Scientist: Our target is an acylphosphatase from Methanolobus, from a family of small enzymes that hydrolyse acyl phosphates. Target sequence: MQDVNTNAEAHASATILVSGRVQGVYFRKFTVDNATELGLTGFAKNLPDGRVEVVAEGKRADIEKLLGLLGEGPSHAAVKDLDVNWSSYSGKFTDFRIHR
The binder is a nanobody. Starting sequence: EVQLVESGGGLVEAGGSLRLSCVASGLTVKNWNMAWFRQVPGQEREFVSHIRSDDGSTYYADSVKGRFTISRDNAKNAMYLQMNELKPDDTAVYYCAATVGDSGDLRDPSAYIFWGQGTQVTVSS

Co-folded model of the target and the binder:
Amino acid sequence: MQDVNTNAEAHASATILVSGRVQGVYFRKFTVDNATELGLTGFAKNLPDGRVEVVAEGKRADIEKLLGLLGEGPSHAAVKDLDVNWSSYSGKFTDFRIHR
Amino acid sequence: EVQLVESGGGLVEAGGSLRLSCVASGLTVKNWNMAWFRQVPGQEREFVSHIRSDDGSTYYADSVKGRFTISRDNAKNAMYLQMNELKPDDTAVYYCAATVGDSGDLRDPSAYIFWGQGTQVTVSS
Repeated sequence: MQDVNTNAEAHASATILVSGRVQGVYFRKFTVDNATELGLTGFAKNLPDGRVEVVAEGKRADIEKLLGLLGEGPSHAAVKDLDVNWSSYSGKFTDFRIHR
Repeated sequence: EVQLVESGGGLVEAGGSLRLSCVASGLTVKNWNMAWFRQVPGQEREFVSHIRSDDGSTYYADSVKGRFTISRDNAKNAMYLQMNELKPDDTAVYYCAATVGDSGDLRDPSAYIFWGQGTQVTVSS
């Protein structure tokens, strides 16, 4: 069933695990720049297993725009997988930053 | 904004043909695993076909194999489903869907991030 009840203006949270050649290719900076432009809060973090963890909060529609950008990636990245887990908006972030 | 827009559905007699299109914006079709699913009201979405981004290989549900052909046109940023030898059992709303990678089973709707609004195909006997 198509989800016709998804409210594009509703605030949401997504945890996104990005796999591929995504570390050392400016992926976190790419993410922060785009997420900030979209008015999203959260972070991008390199994981020890080579993935990038992105947590993004804001309007559902804006998180979806970010997902499209992440799937494309910056020019030197090669995104092989996006594992997206949606959850309730927490409101705990005040900006979008690289997380150590 | 990512949008997937299906078109080409309609009413057709059994044995006939239709060609469905899915035009994408906000993503590059070549870089995404793309799929067609279909749904009859009251039932779960059923896998029809997918085309993989990495090598362009195609896969089909047994019920449509040999009758349906999935393809893409990277210049038009579109995916197609050519449906031949249509049967009343093919009546459904057809959805295009997109994901990156195969963290789940590409035959499972839960693997897909973006979905179109659907186009109705009705096959009369």
How does it sit?

Colleague: Bear in mind that the poses and the binding verdicts are all computed, not measured, and any of them may be wrong. Numbers run straight along each chain, not by an antibody scheme. In the model, CDR1 meets the end of a target helix: the binder's Thr28, Asn31 and Trp32 hydrogen-bond to the target's Glu72, and Trp32 also rests against Gly68 and Gly71. CDR3 runs beside a target strand, where the binder's Val100 and Gly101 pair backbone to backbone with Leu82 and Lys80, and Asp102 and Ser103 bond to Asp81. Near the end of CDR3, Ile113 and Phe114 cover greasy target surface, including Leu67, Leu82 and Val84.

Scientist: Take that last stretch. Ile113 touches the target's Leu82 and Val84. In which direction does I113Q push binding?

Colleague: Downward, by prediction. The starting design stays the reference. Ile113 gives two greasy target residues a greasy partner, while the model finds no placement for Gln113 that it trusts. A likely reason is that a polar side chain suits this patch poorly.

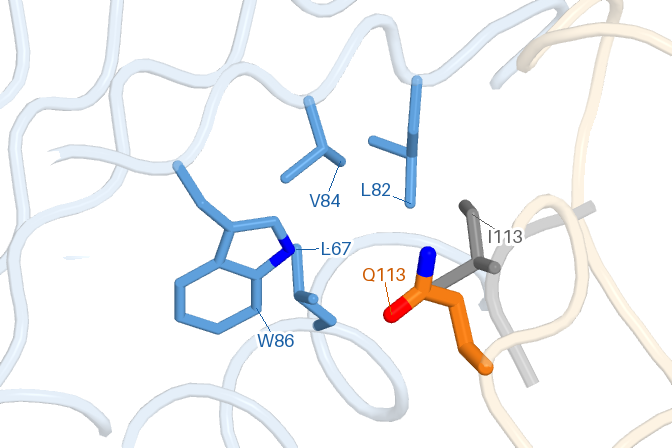
Close-up of I113Q, with the old side chain in gray, the new one in orange and the target's Leu67, Leu82, Val84 and Trp86 in blue. Here and below, any dashes link polar atoms that lie close in one sampled model; some don't hold up in repeat predictions, and the text doesn't count them.

Scientist: Now CDR2. Asp54 has no lasting contact with the target. Is the D54E variant predicted to strengthen or weaken binding?

Colleague: Predicted to strengthen it, so Glu54 is carried forward. The contacts don't say why. Glu54 doesn't hold on to the target either, and elsewhere the model even loses Ser103's side-chain hydrogen bond to Asp81 and Ile113's contact with Val84. The charge is unchanged and the side chain is slightly longer; beyond that, I can't explain it.

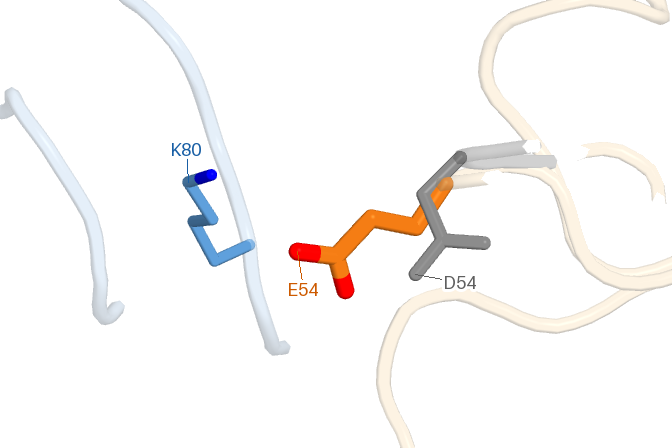
Close-up of D54E, with the target's Lys80.

Scientist: Next, a pair: T28I in CDR1 and S103G in CDR3. Does this variant represent an improvement in binding?

Colleague: No, a large predicted regression, and the reference stands. Thr28 bonds to the target's Glu72 through both backbone and side chain, whereas Ser103 only grazes Asp81 and Leu82. Neither replacement gets a reliable position. Isoleucine can't make a side-chain hydrogen bond to Glu72, which may be part of the problem, but the pair doesn't show how the blame divides.

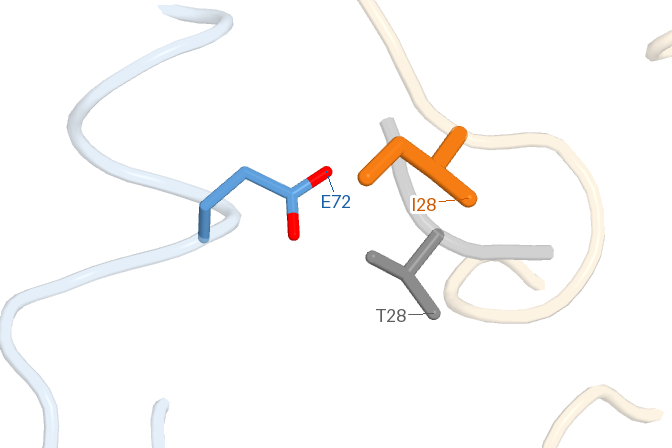
Close-up of T28I, with the target's Glu72.

Scientist: Three substitutions together, then: L27H and W32Q in CDR1, with S103R in CDR3. Which way does binding go?

Colleague: Sharply downward in the prediction, so nothing is kept. Trp32 has the most to lose, since it covers the target's Gly68 and Gly71 and bonds to Glu72. Leu27 and Ser103 make only light contact. None of the three new side chains is placed with confidence. Losing a broad aromatic surface at 32 probably hurts, though the other two changes could share the cost.

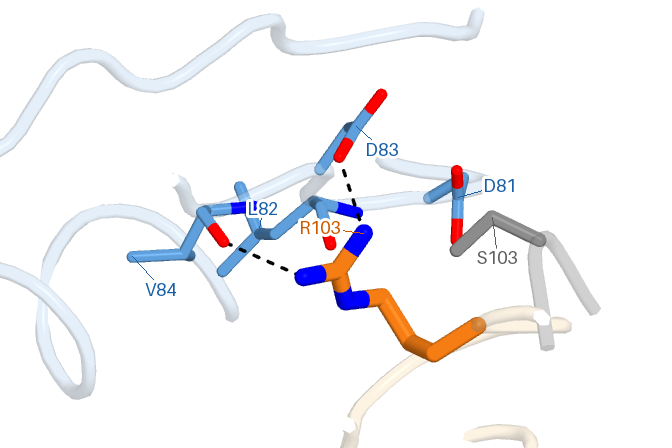
Close-up of S103R, with the target's Asp81, Leu82, Asp83 and Val84.

Scientist: What if position 32 stays aromatic? Is the N31Y and W32Y variant predicted to strengthen or weaken binding?

Colleague: Predicted to weaken it, by a wide margin. The reference keeps Asn31, which lightly touches the target's Glu72, and Trp32, which does much more there. The model can't settle either tyrosine. Tyrosine is smaller than tryptophan, so it may not fill the same space, but Tyr31 arrives with it and could be equally responsible.

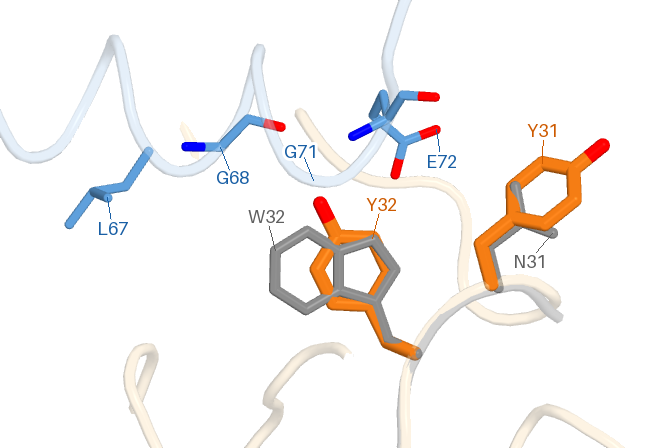
Close-up of W32Y and N31Y laid onto the earlier design's pose, with the target's Leu67, Gly68, Gly71 and Glu72.

Scientist: Another pair: T28S in CDR1 and V100R in CDR3, where Val100 now touches only the target's Asp81. Is it an improvement?

Colleague: Yes, a predicted improvement, and both substitutions join the reference. Ser28 keeps both of Thr28's hydrogen bonds to Glu72. Arg100 reaches much further than Val100 did: its side chain bonds to the backbone of Gly71 and Val79 and lies against Gly71, Val79, Asp81 and Leu82, while its own backbone pairs with Leu82. Asn31 also regains a bond to Glu72. The new contacts point to the long, polar arginine as the main gain, but nothing here tests it without T28S.

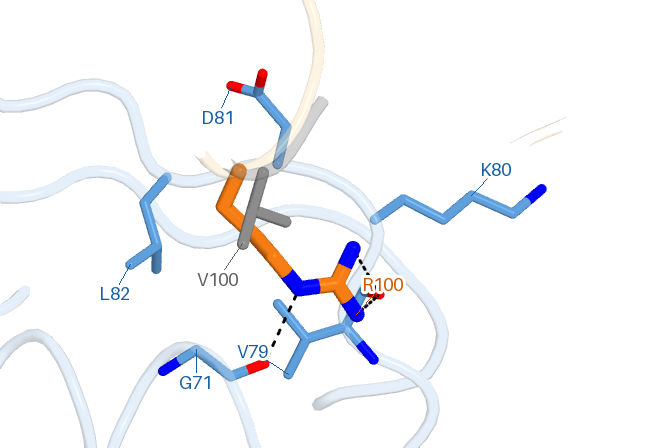
Close-up of V100R, with the target's Gly71, Val79, Lys80, Asp81 and Leu82.

Scientist: Back to 28 and 103, this time with S28L and S103Y. In which direction do they push binding?

Colleague: Downward, and far, according to the prediction. Ser28 holds the target's Glu72 by backbone and side chain; Ser103 bonds to Asp81 through its backbone and rests on Asp83. The model loses a dependable pose for both replacements. Leucine has no polar group to offer Glu72, and tyrosine is far bulkier than serine. Either could be the cause.

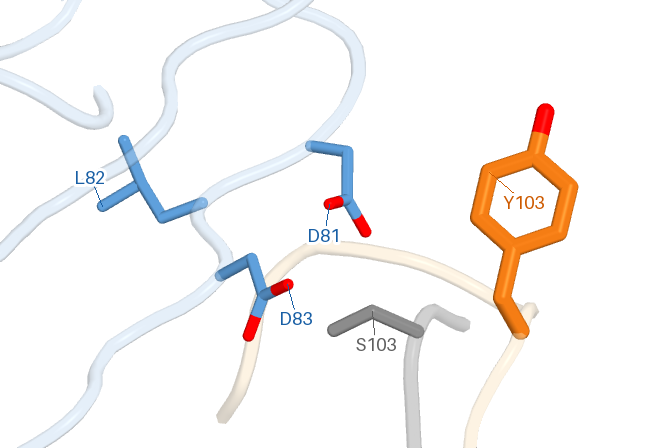
Close-up of S103Y laid onto the earlier design's pose, with the target's Asp81, Leu82 and Asp83.

Scientist: Consider R100W with S110T, both in CDR3. Ser110 has no lasting target contact. Stronger or weaker?

Colleague: Much weaker, by prediction, so Arg100 and Ser110 remain. Arg100 has all those bonds and contacts around Gly71, Val79 and Leu82, and Trp100 has no trustworthy placement. Tryptophan is large but lacks arginine's charge and most of its hydrogen-bonding ability, which plausibly matters here. S110T can't be ruled out as a contributor.

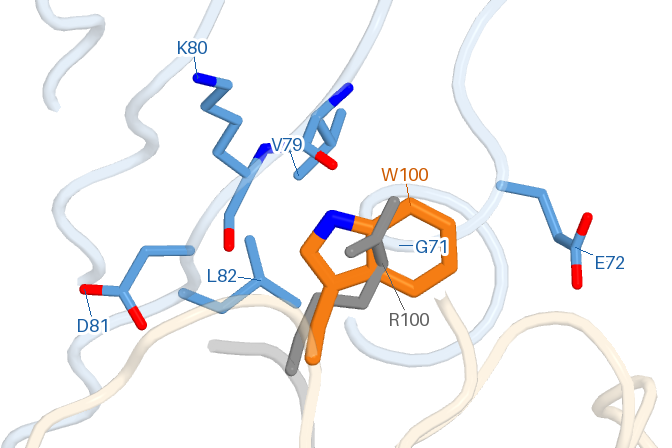
Close-up of R100W, with the target's Gly71, Glu72, Val79, Lys80, Asp81 and Leu82.

Scientist: The binder's Asp102 sits close to the target's Asp81, two like charges together. Does D102Y improve binding?

Colleague: No, the prediction is a regression. Asp102 makes a backbone hydrogen bond to Asp81 despite the matching charge. Tyr102 only brushes Asp81, and neighbouring Ser103 loses its backbone bond there too. Removing the negative charge evidently doesn't make up for that, at least with a side chain this large.

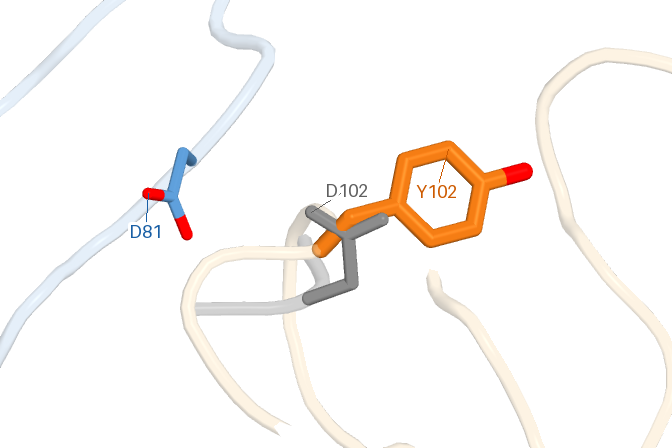
Close-up of D102Y, with the target's Asp81.

Scientist: Then D102N removes the charge and nearly keeps the size. Which way does that go?

Colleague: Also downward, as predicted, and the reference keeps Asp102. The same two backbone bonds to the target's Asp81 disappear, from 102 and from Ser103. With a large and a small neutral side chain both losing them, my inference is that holding the loop's backbone in place counts for more than relieving the like charges.

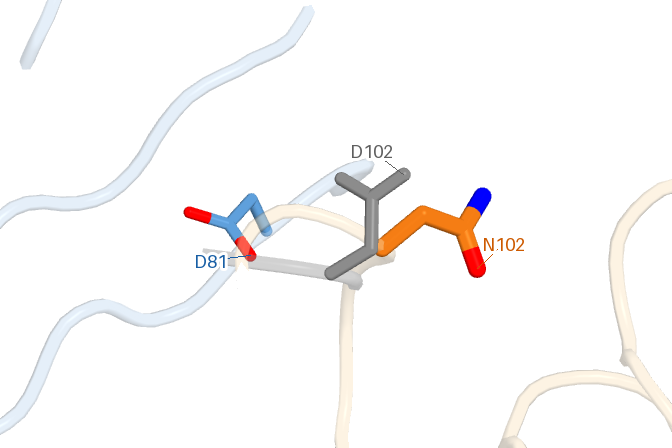
Close-up of D102N, with the target's Asp81.

Scientist: L27N, alone, in CDR1. Leu27 makes only slight contact with the target's Glu72. Is binding predicted to strengthen or weaken?

Colleague: To weaken, and heavily. Asn27 has no reliable pose. So slight a contact doesn't account for so large a drop. The swap replaces a greasy side chain with a polar one, and Leu27 may matter more to the binder's own loop than to the target, but the contacts can't confirm that.

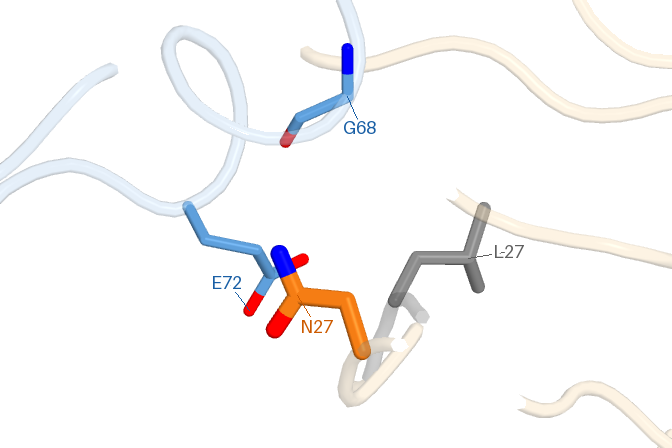
Close-up of L27N laid onto the earlier design's pose, with the target's Gly68 and Glu72.

Scientist: R100L isolates position 100. Is it an improvement?

Colleague: No, a large predicted regression. Leu100 still lies against the target's Gly71, Val79, Asp81 and Leu82, but the side-chain bonds to the backbone of Gly71 and Val79 are gone, as is the backbone pairing with Leu82. Asp102 and Ser103 also lose their backbone bonds to Asp81. Greasy contact alone seems not to be enough here; arginine's polar reach appears to matter.

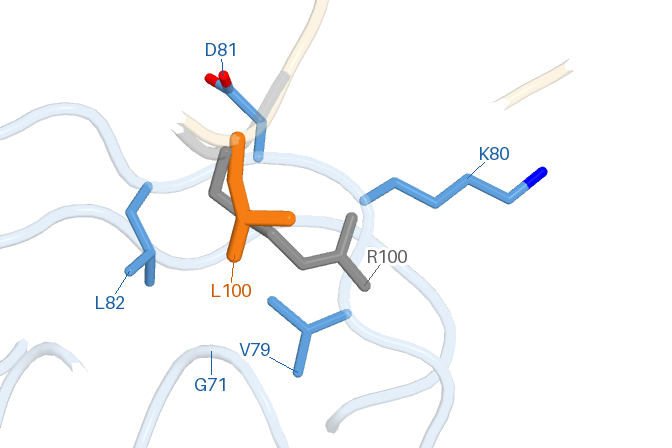
Close-up of R100L, with the target's Gly71, Val79, Lys80, Asp81 and Leu82.

Scientist: At the CDR1 end, Asn31 hydrogen-bonds to the target's Glu72. In which direction does N31K push binding?

Colleague: Upward, by prediction, and Lys31 enters the reference. It forms a salt bridge with Glu72 and a side-chain hydrogen bond to that residue's backbone. A positive charge facing a negative one is the likely reason, and this substitution is tested alone.

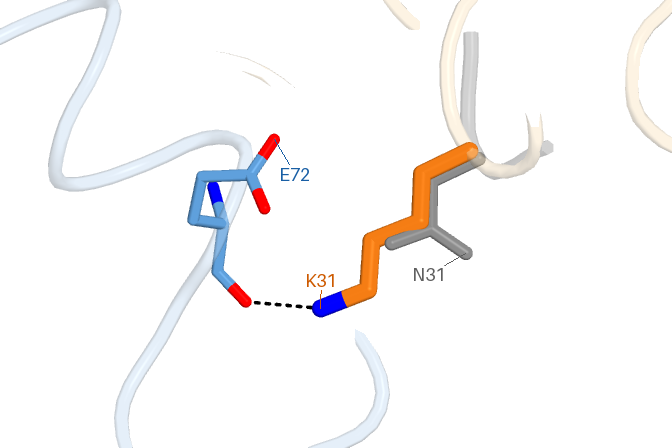
Close-up of N31K, with the target's Glu72.

Scientist: A trio: S28Q in CDR1, with L106P and I113F in CDR3. Leu106 has no lasting target contact. Stronger or weaker?

Colleague: Stronger, the model predicts, so all three are carried forward. Gln28 keeps both hydrogen bonds to the target's Glu72 and adds contact along it. Phe113 stays on Leu82 and Val84 but gives up Leu67. Pro106 touches nothing lasting. Gln28's extra contact may help, but the three aren't separated.

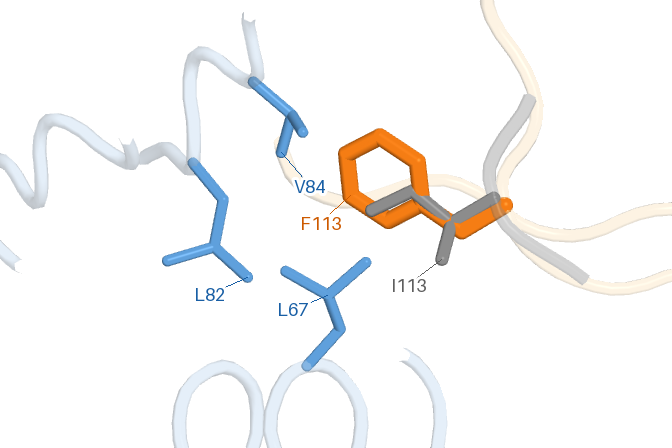
Close-up of I113F, with the target's Leu67, Leu82 and Val84.

Scientist: Now K31T with E54I in CDR2. Does that improve matters?

Colleague: No, it is predicted to be much worse. Threonine can't form Lys31's salt bridge with the target's Glu72, a probable part of the loss. E54I also removes a charge, at a position without lasting contact. Neither new residue is confidently placed, and the two effects remain tangled.

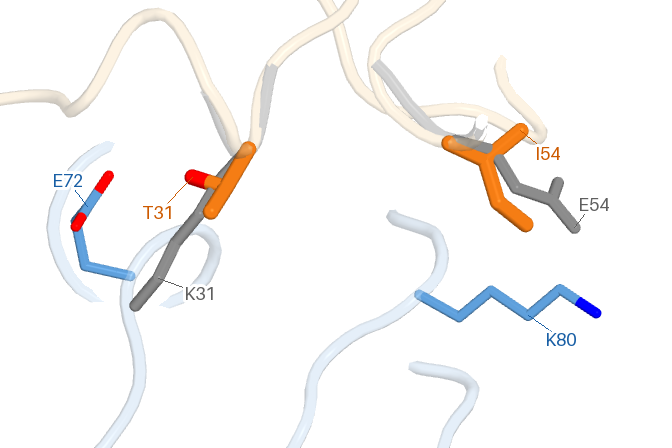
Close-up of K31T and E54I laid onto the earlier design's pose, with the target's Glu72 and Lys80.

Scientist: Q28Y and G101Q, one in each of the two main loops. Which direction?

Colleague: Steeply downward, in the prediction. Tyr28 keeps the backbone bond to the target's Glu72 but loses the side-chain bond and the contact along it. Gln101, like Gly101, makes only light contact, now with Asp81 and Leu82. Ser103 loses its side-chain bond to Asp81 and its contact with Asp83. Extra bulk at 101 may disturb that neighbour, though Q28Y could also carry much of the loss.

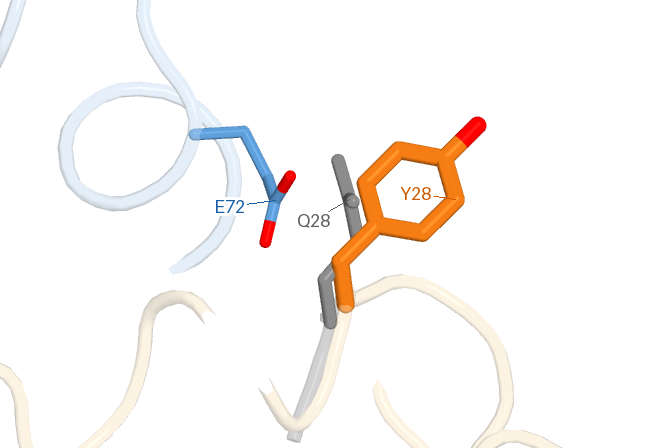
Close-up of Q28Y, with the target's Glu72.

Scientist: And G26A with G101R, which puts a positive charge near the target's acidic strand? Stronger or weaker?

Colleague: Weaker, by prediction, so the reference is unchanged. Arg101 does gain a salt bridge with the target's Asp83, but Ser103 loses its contact with that same residue, and Ala26 no longer grazes Gly68. The new charge pair evidently doesn't cover the cost of the two changes together.

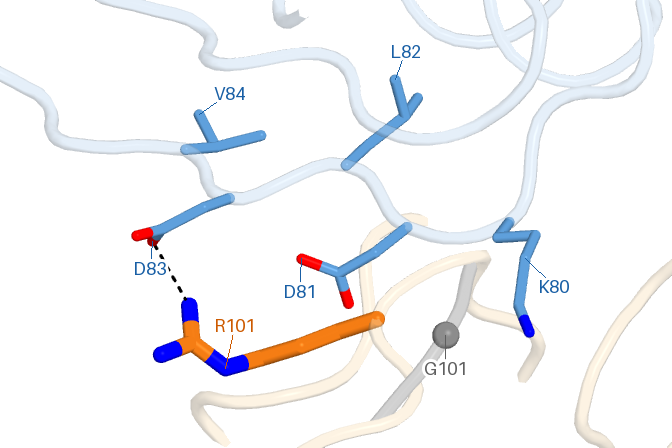
Close-up of G101R, with the target's Lys80, Asp81, Leu82, Asp83 and Val84.

Scientist: So which design comes out best?

Colleague: The one carrying T28Q, N31K, D54E, V100R, L106P and I113F relative to the start. It is predicted to bind far better than the starting design. Final sequence: EVQLVESGGGLVEAGGSLRLSCVASGLQVKKWNMAWFRQVPGQEREFVSHIRSEDGSTYYADSVKGRFTISRDNAKNAMYLQMNELKPDDTAVYYCAATRGDSGDPRDPSAYFFWGQGTQVTVSS

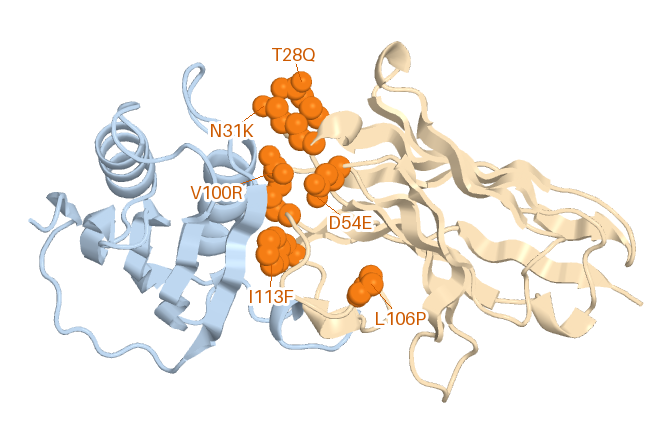
The whole final complex, with the target in pale blue, the binder in pale orange and the side chains that differ from the start as orange spheres.

Scientist: What does this target want from a binder?

Colleague: The predictions favor two anchors. At the target's Glu72, they favor a polar side chain at 28 that can hydrogen-bond, a lysine at 31 and the original tryptophan at 32. Isoleucine, leucine and tyrosine at 28 all appear in losing variants, though always with a partner, and Trp32 is never changed alone. Leu27 is worth keeping, for reasons the contacts leave open.

Along the strand from Lys80 to Val84, they favor arginine at 100, whose side chain also reaches Gly71 and Val79; leucine there fails on its own. Asp102 is best left alone, since both neutral replacements lose backbone bonds to Asp81. Small residues at 101 and 103 look safest, although larger ones were only tried in combinations. Position 113 wants a greasy side chain over Leu82 and Val84: glutamine loses alone, while phenylalanine is only seen within a winning trio. Phe114, on Glu64, Leu67 and Gly68, is never tested.

Avoid trading hydrogen bonds for grease near Glu72 or at 100, and don't count on one new salt bridge to repay a disturbed CDR3. Glu54 is favored too, without a contact to explain it.